# Redesigning a minibinder against a halobacterial DUF2087 protein

The target is a DUF2087 domain-containing protein from Halobacteria.

Target sequence: MTHALTYDRDPAAVFADCRDRGRLPRNDALELIVLERLLDDADVTVGETYQKAALNDRLDDAFDDATVRRELVNLGYLQYDNTTNEYTVVKTRLSEAEIRDTTRLADHARDLGVLD

Starting binder: SSAFLASLSFSEFLFMFLMAAEDARENAKGEEEEEKAYEKIRKEAKKSRKEYKKAKKEKKKKAKKKQ

This is the structural model for those sequences.
């Protein structure tokens, strides 16, 4: 966390640490931040479809491509078509409603008061 | 700051408080201390959520005027 709201960890430093290890974070909050940064760095366009190999080339090679693609699909950033082996970029950010409905973080976020 | 909050996606906003909670869990010296830290975080999160929504609304309003 880089601003004065009382948090010790800088998201950019956390991403750099994960990149150095070549692993997605085990902490659910860090995972979302890392995945969204990976999408930003991949320079993808919402609504565009990529062949698996083309998407892999755009993903930071420090991370396991299959793991990243699977998590991006599971969390709703990508949509996978198994008949064409293609990925469509649906979104590069999750909304409040999407986190509430589709992620394993919803109960914890409610406990913290970030969600209703 | 209001501008800082407006620049955050909801995921980034949520991240701030989940990291604070993880830090509190790791550093607390027992269940009572952990619970007190969580209550403090929860209080701040509720205040910040209101400010975040306000900041996002104001950013959207300014962007609309500049179109």
């Amino acid at each position: 966390m880089t601003h004065a709201l009382t948090y010790d960890r800088d998201p950019a430093a956390v991403f750099a640490d994960c990149r150095d290890r070549g692993r997605l974070p085990r902490n659910d909050a860090l995972e979302l931040i890392v995945l969204e940064r990976l999408l930003d760095d991949a320079d993808v366009t919402v609504g565009e479809t990529y062949q698996k190999a083309a998407l892999n080339d755009r993903l930071d090679d420090a991370f396991d491509d299959a793991t990243v693609r699977r998590e991006l699909v599971n969390l709703g950033y990508l949509q996978y078509d198994n008949t064409t082996n293609e990925y469509t970029v649906v979104k590069t950010r999750l909304s409040e409603a999407e986190i509430r409905d589709t992620t394993r973080l919803a109960d914890h976020a409610r406990d913290l008061g970030v969600l209703d | 700051s209001s501008a800082f909050l407006a620049s955050l996606s909801f995921s980034e906003f949520l991240f701030m408080f989940l990291m604070a909670a993880e830090d509190a869990r790791e550093n607390a010296k027992g269940e009572e201390e952990e619970e007190k830290a969580y209550e403090k975080i929860r209080k701040e999160a509720k205040k910040s959520r209101k400010e975040y929504k306000k900041a996002k609304k104001e950013k959207k309003k300014k962007a609309k005027k500049k179109q």

All structures and binding effects here come from computation rather than experiment.

## 1. What does changing the binder's phenylalanine 15 to glutamine do?

Predicted affinity is far higher. In the binder's second helix, Phe15 packs against the target's Pro11, Leu30 and Ile33. Gln15 keeps Ile33 and hydrogen-bonds to the target's Glu36, while the binder's Ser11 gains bonds to the backbone of target Leu94. A slimmer, polar residue may let the helix settle better. This mutant becomes the incumbent, the design to beat.

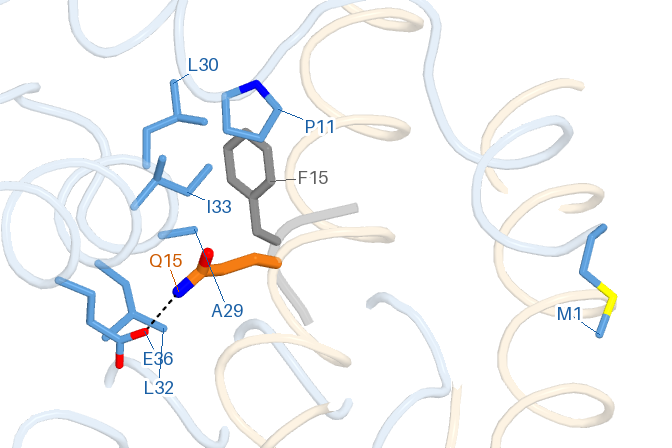
Phenylalanine 15 (gray) to glutamine (orange), with target residues including Ile33 and Glu36 in blue. The close-ups each come from a single predicted structure, whose polar contacts are dashed; the description keeps to bonds found in a majority of the models.

## 2. How about phenylalanine 13 to leucine, methionine 19 to threonine and arginine 42 to lysine?

The mutant ranks far worse and has no reliable modelled position. In the incumbent, Phe13 meets the target's Val114, Met19 lies across its Tyr7, Arg9, Asp10, Val14 and Ile33, and Arg42 bonds to its Asp111 backbone. This result alone cannot identify a culprit.

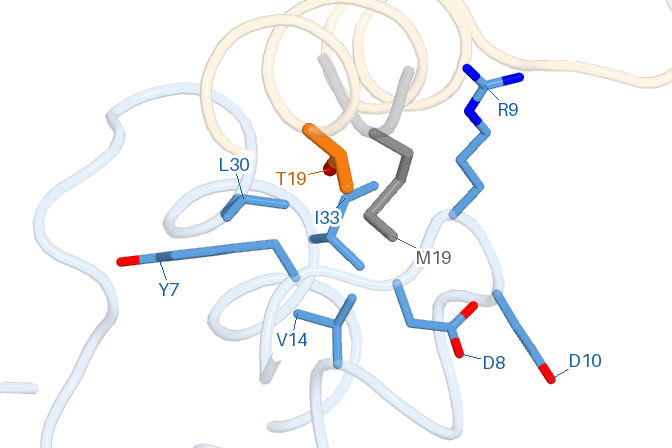
Methionine 19 to threonine, with target Tyr7, Arg9, Val14 and Ile33.

## 3. Does leucine 14 to phenylalanine make a difference?

Computed binding hardly moves, so Leu14 stays. The ring keeps leucine's contacts with the target's Ile99, Ala109 and Val114 and adds Leu32 and His108. This hydrophobic patch seems to accept extra bulk without rewarding it.

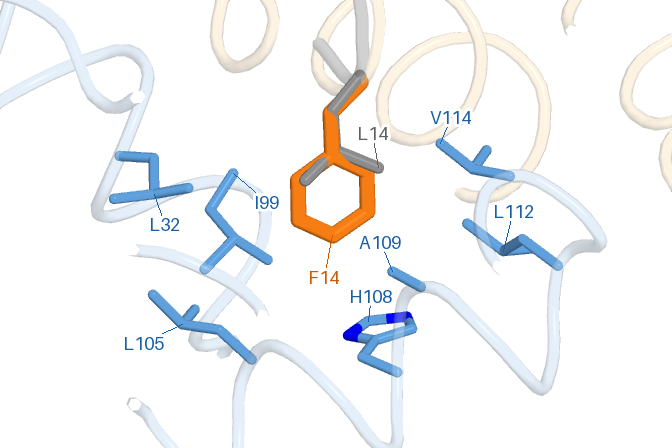
Leucine 14 to phenylalanine, with target Leu32, Ile99, His108 and Ala109.

## 4. What comes of glutamate 12 to aspartate?

The substitution is predicted to weaken binding. Both acids form a salt bridge with the target's Arg93, but the shorter aspartate stops packing against it and sits near the target's Glu36, where like charges probably repel.

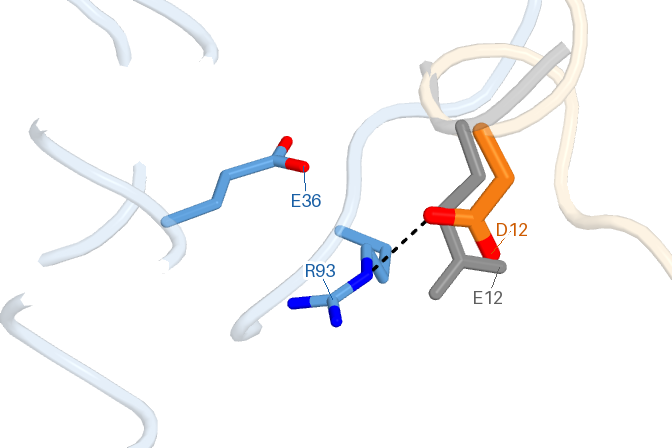
Glutamate 12 to aspartate, with target Glu36 and Arg93.

## 5. What happens with isoleucine 41 to alanine?

Computed binding goes down sharply, and the complex cannot be modelled with confidence. Ile41 only grazes the target's Leu112, so its contacts don't explain this. It may instead brace the binder's own helices.

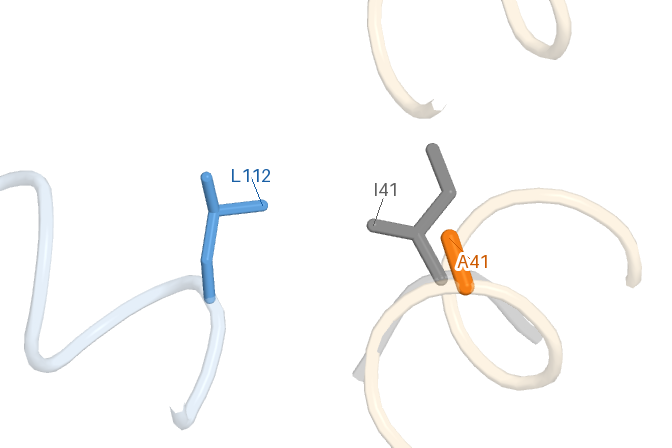
Isoleucine 41 to alanine, with target Leu112.

## 6. How does phenylalanine 10 to tryptophan fare?

It makes a poorer predicted binder. Phe10 nestles among the target's Ser95, Glu96, Ile99, Val114 and Leu115. Tryptophan adds a backbone bond to Leu94 but loses Ile99, and the binder's Lys53 loses its salt bridge to Glu96. The larger ring probably fits less well.

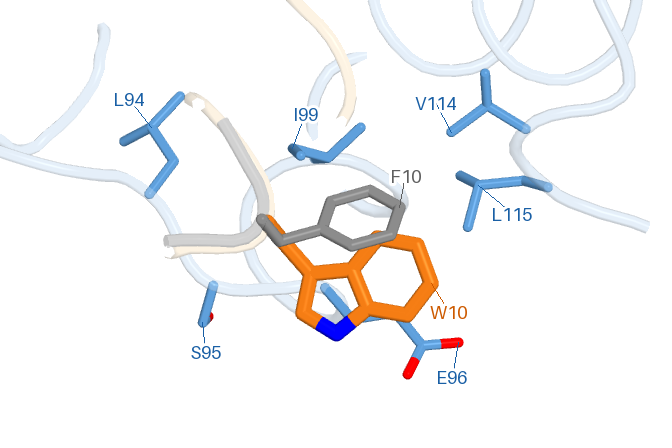
Phenylalanine 10 to tryptophan, with target Leu94, Glu96 and Ile99.

## 7. What about serine 11 to threonine, leucine 18 to phenylalanine and glutamate 44 to glutamine?

Predicted affinity is much lower. Thr11 still bonds to the target's Glu36 and Leu94, but loses serine's packing and backbone-to-backbone bond with Leu94. Phe18 adds target His108 to leucine's Ala29 and Leu112, and Gln44 stays on target Leu5. Crowding at 11 or 18 is plausible, though neither is isolated.

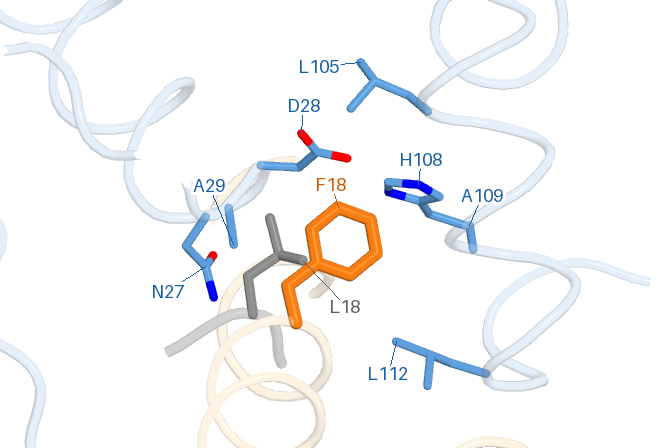
Leucine 18 to phenylalanine, with target Ala29, His108 and Leu112.

## 8. Where does glutamate 44 to phenylalanine lead?

The mutant ranks about level with the incumbent and is not kept. Glutamate rests on the target's Leu5, whereas the ring merely brushes Ala4, suggesting that this contact contributes little.

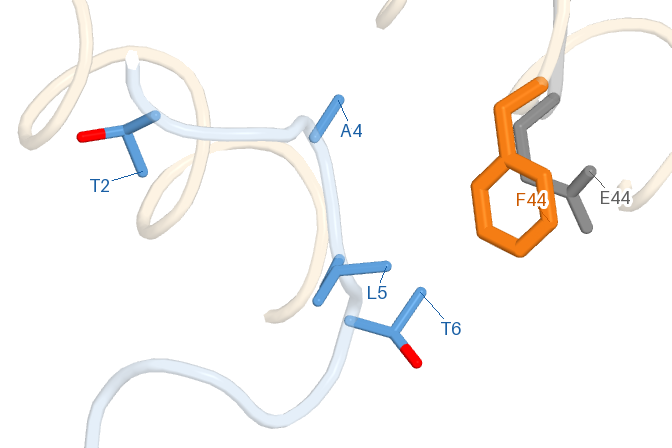
Glutamate 44 to phenylalanine, with target Ala4 and Leu5.

## 9. What is the effect of arginine 49 to phenylalanine?

Computed binding falls steeply. Arg49, in the third helix, lightly touches the target's last residues, Val114 to Asp116. Phe49 packs onto Val114, while the binder's Phe10, Leu14 and Phe17 all lose it. The ring may pull this tail from its partners, and it removes a positive charge near an acidic terminus.

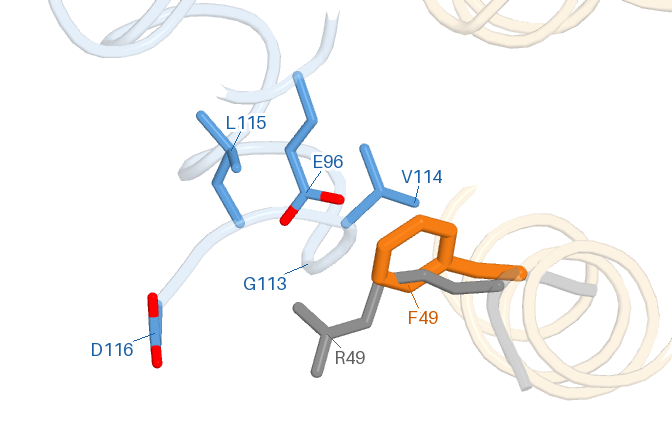
Arginine 49 to phenylalanine, with target Val114, Leu115 and Asp116.

## 10. How do glutamine 15 to tyrosine, aspartate 23 to leucine and alanine 45 to valine combine?

They give a much poorer predicted binder. Tyr15 bonds to the target's Arg9 backbone and restores phenylalanine's old packing, but its Glu36 bond and Ser11's hold on target Leu94 vanish, echoing the starting design. Leu23 removes a like-charge pairing with target Asp8, and Val45 keeps alanine's contacts with target Gly113 and Val114. The ring is a suspect, but may share the blame.

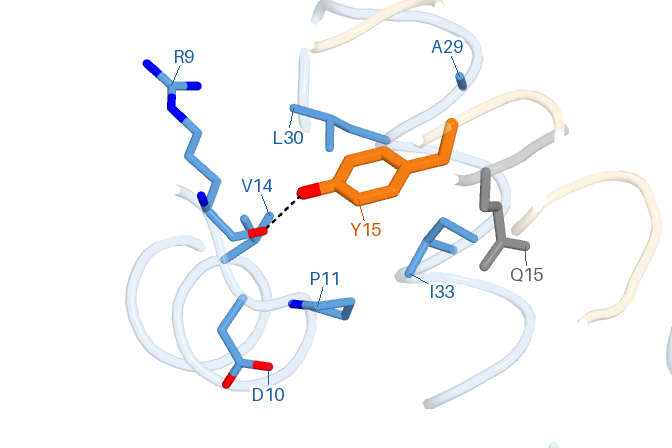
Glutamine 15 to tyrosine, with target Arg9, Pro11, Leu30 and Ile33.

## 11. What follows from phenylalanine 10 to leucine, serine 48 to alanine and lysine 53 to arginine?

The ranking is far worse, and the binder's placement is uncertain. Ser48 only skims the target's Thr2, and arginine preserves the charge that pairs Lys53 with target Glu96. Leucine underfilling Phe10's site is a reasonable guess.

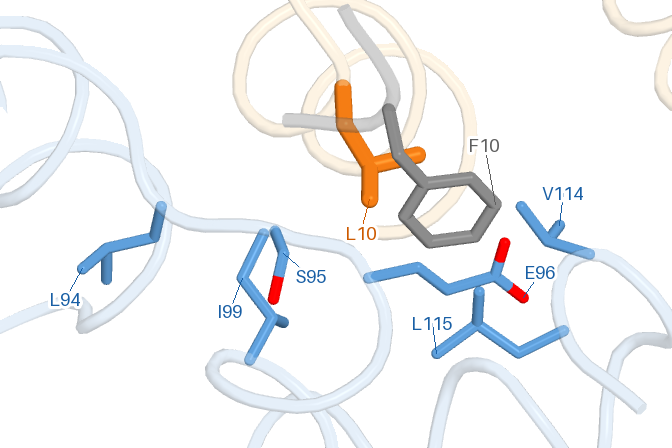
Phenylalanine 10 to leucine, with target Ile99, Val114 and Leu115.

## 12. And phenylalanine 10 to aspartate, glutamate 44 to glutamine and glutamate 51 to tryptophan?

Predicted affinity is far lower, with no dependable model of the complex. Glu44 and Glu51 make only peripheral contacts near the target's N-terminus. Asp10 seems the likelier cause, as it brings negative charge to a largely hydrophobic site beside target Glu96.

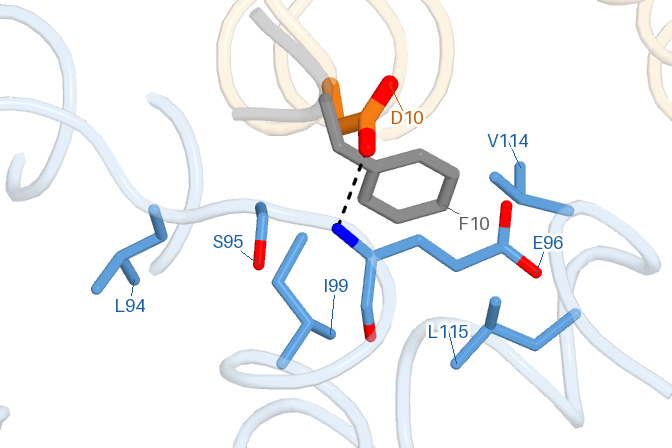
Phenylalanine 10 to aspartate, with target Glu96, Ile99 and Val114.

## 13. What do isoleucine 41 to tryptophan, glutamate 44 to isoleucine and lysine 53 to tyrosine do?

Together they are predicted to weaken binding greatly. Trp41 extends toward the target's His3, Ala4 and Tyr7 but only grazes them, and Ile44 gives up target Leu5. Tyr53 trades the salt bridge with target Glu96 for a hydrogen bond. Lost charge pairing or disturbed helix packing could be responsible.

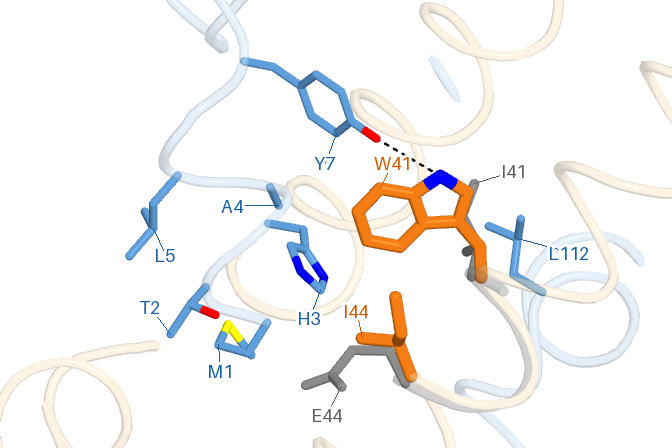
Glutamate 44 to isoleucine and isoleucine 41 to tryptophan, with target His3, Leu5, Tyr7 and Leu112.

## 14. How about glutamate 22 to tyrosine, arginine 42 to lysine and alanine 45 to glycine?

Computed binding goes up, and all three substitutions enter the incumbent. Where Glu22 packs only on the target's Leu30, Tyr22 adds Arg9 and Val14 and hydrogen-bonds to Arg9 and Asp17, using both ring and hydroxyl. Lys42 swaps a backbone bond to target Asp111 for packing. Gly45 may let the target's tail approach, since the binder's Lys46 gains a backbone bond to Gly113. The credit cannot be divided.

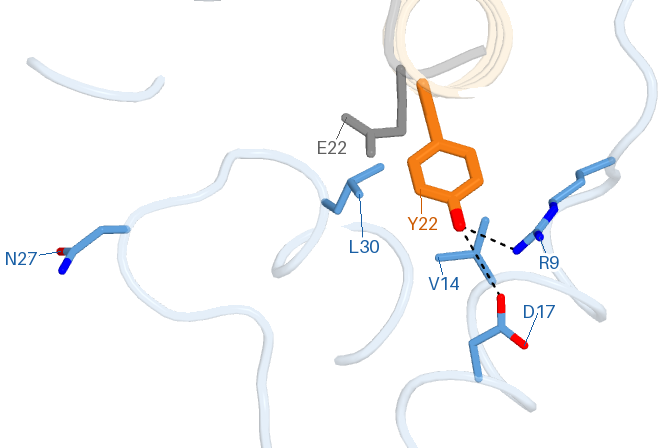
Glutamate 22 to tyrosine, with target Arg9, Val14, Asp17 and Leu30.

## 15. What does glycine 45 to valine bring?

The mutant ranks far worse. Valine presses on the target's Gly113 and Val114, which glycine only brushes. Meanwhile, the binder's Phe17, Met19 and Tyr22 lose packing on target Leu112, Tyr7 and Arg9, respectively. The branched side chain may act as a wedge.

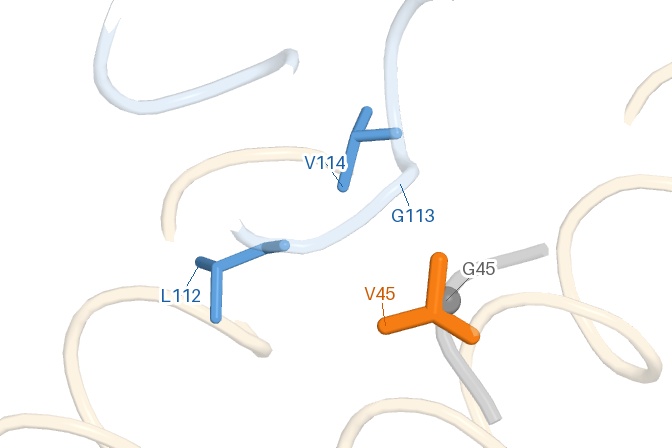
Glycine 45 to valine, with target Leu112, Gly113 and Val114.

## 16. What results from leucine 14 to phenylalanine, methionine 19 to threonine and tyrosine 22 to glutamate?

Predicted affinity is essentially unchanged, and the incumbent stands. Phe14 adds the target's Leu32, His108 and Leu112. Thr19 gives up target Tyr7, Val14 and Ile33 but bonds to the Arg9 backbone, while Glu22 keeps only Leu30. Gains may offset losses, or Tyr22 may matter less than its contacts suggest.

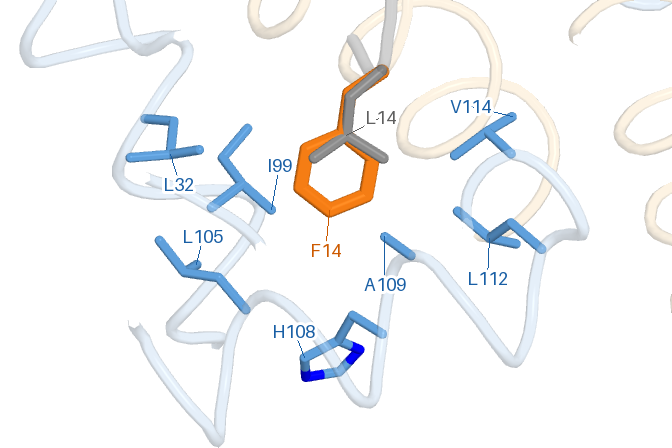
Leucine 14 to phenylalanine, with target Leu32, His108 and Leu112.

## What does this target want from a binder?

The best design is mutant 14, a far better predicted binder than the start, carrying Gln15, Tyr22, Lys42 and Gly45.

Final sequence: SSAFLASLSFSEFLQMFLMAAYDARENAKGEEEEEKAYEKIKKEGKKSRKEYKKAKKEKKKKAKKKQ

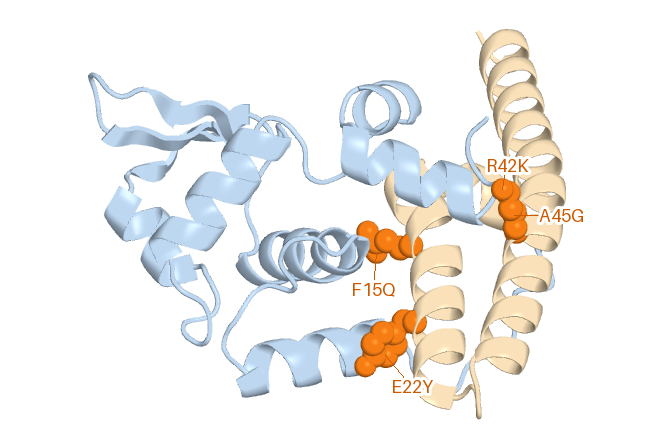
The final complex, with the target pale blue, the binder pale orange and substituted side chains as orange spheres.

The predictions favor hydrophobic binder residues along the target's Ile99, Ala109, Leu112 and Val114: phenylalanine at 10, leucine or phenylalanine at 14, and probably Leu18 and Phe13. Phe13 is implicated indirectly, because mutant 2's other substitutions are tolerated elsewhere.

They also favor polar partners beside that patch, with Gln15 and Ser11 facing the target's Glu36, Glu12 reaching its Arg93, and Arg49 and probably Lys53 meeting its Glu96 and acidic tail. Position 45 does best small and 41 as isoleucine, while 19, 22 and 44 appear more forgiving.

The models argue against rings at 15 or 49, resizing Phe10, shortening Glu12 and placing valine at 45. Here, added bulk often comes at the cost of contacts elsewhere.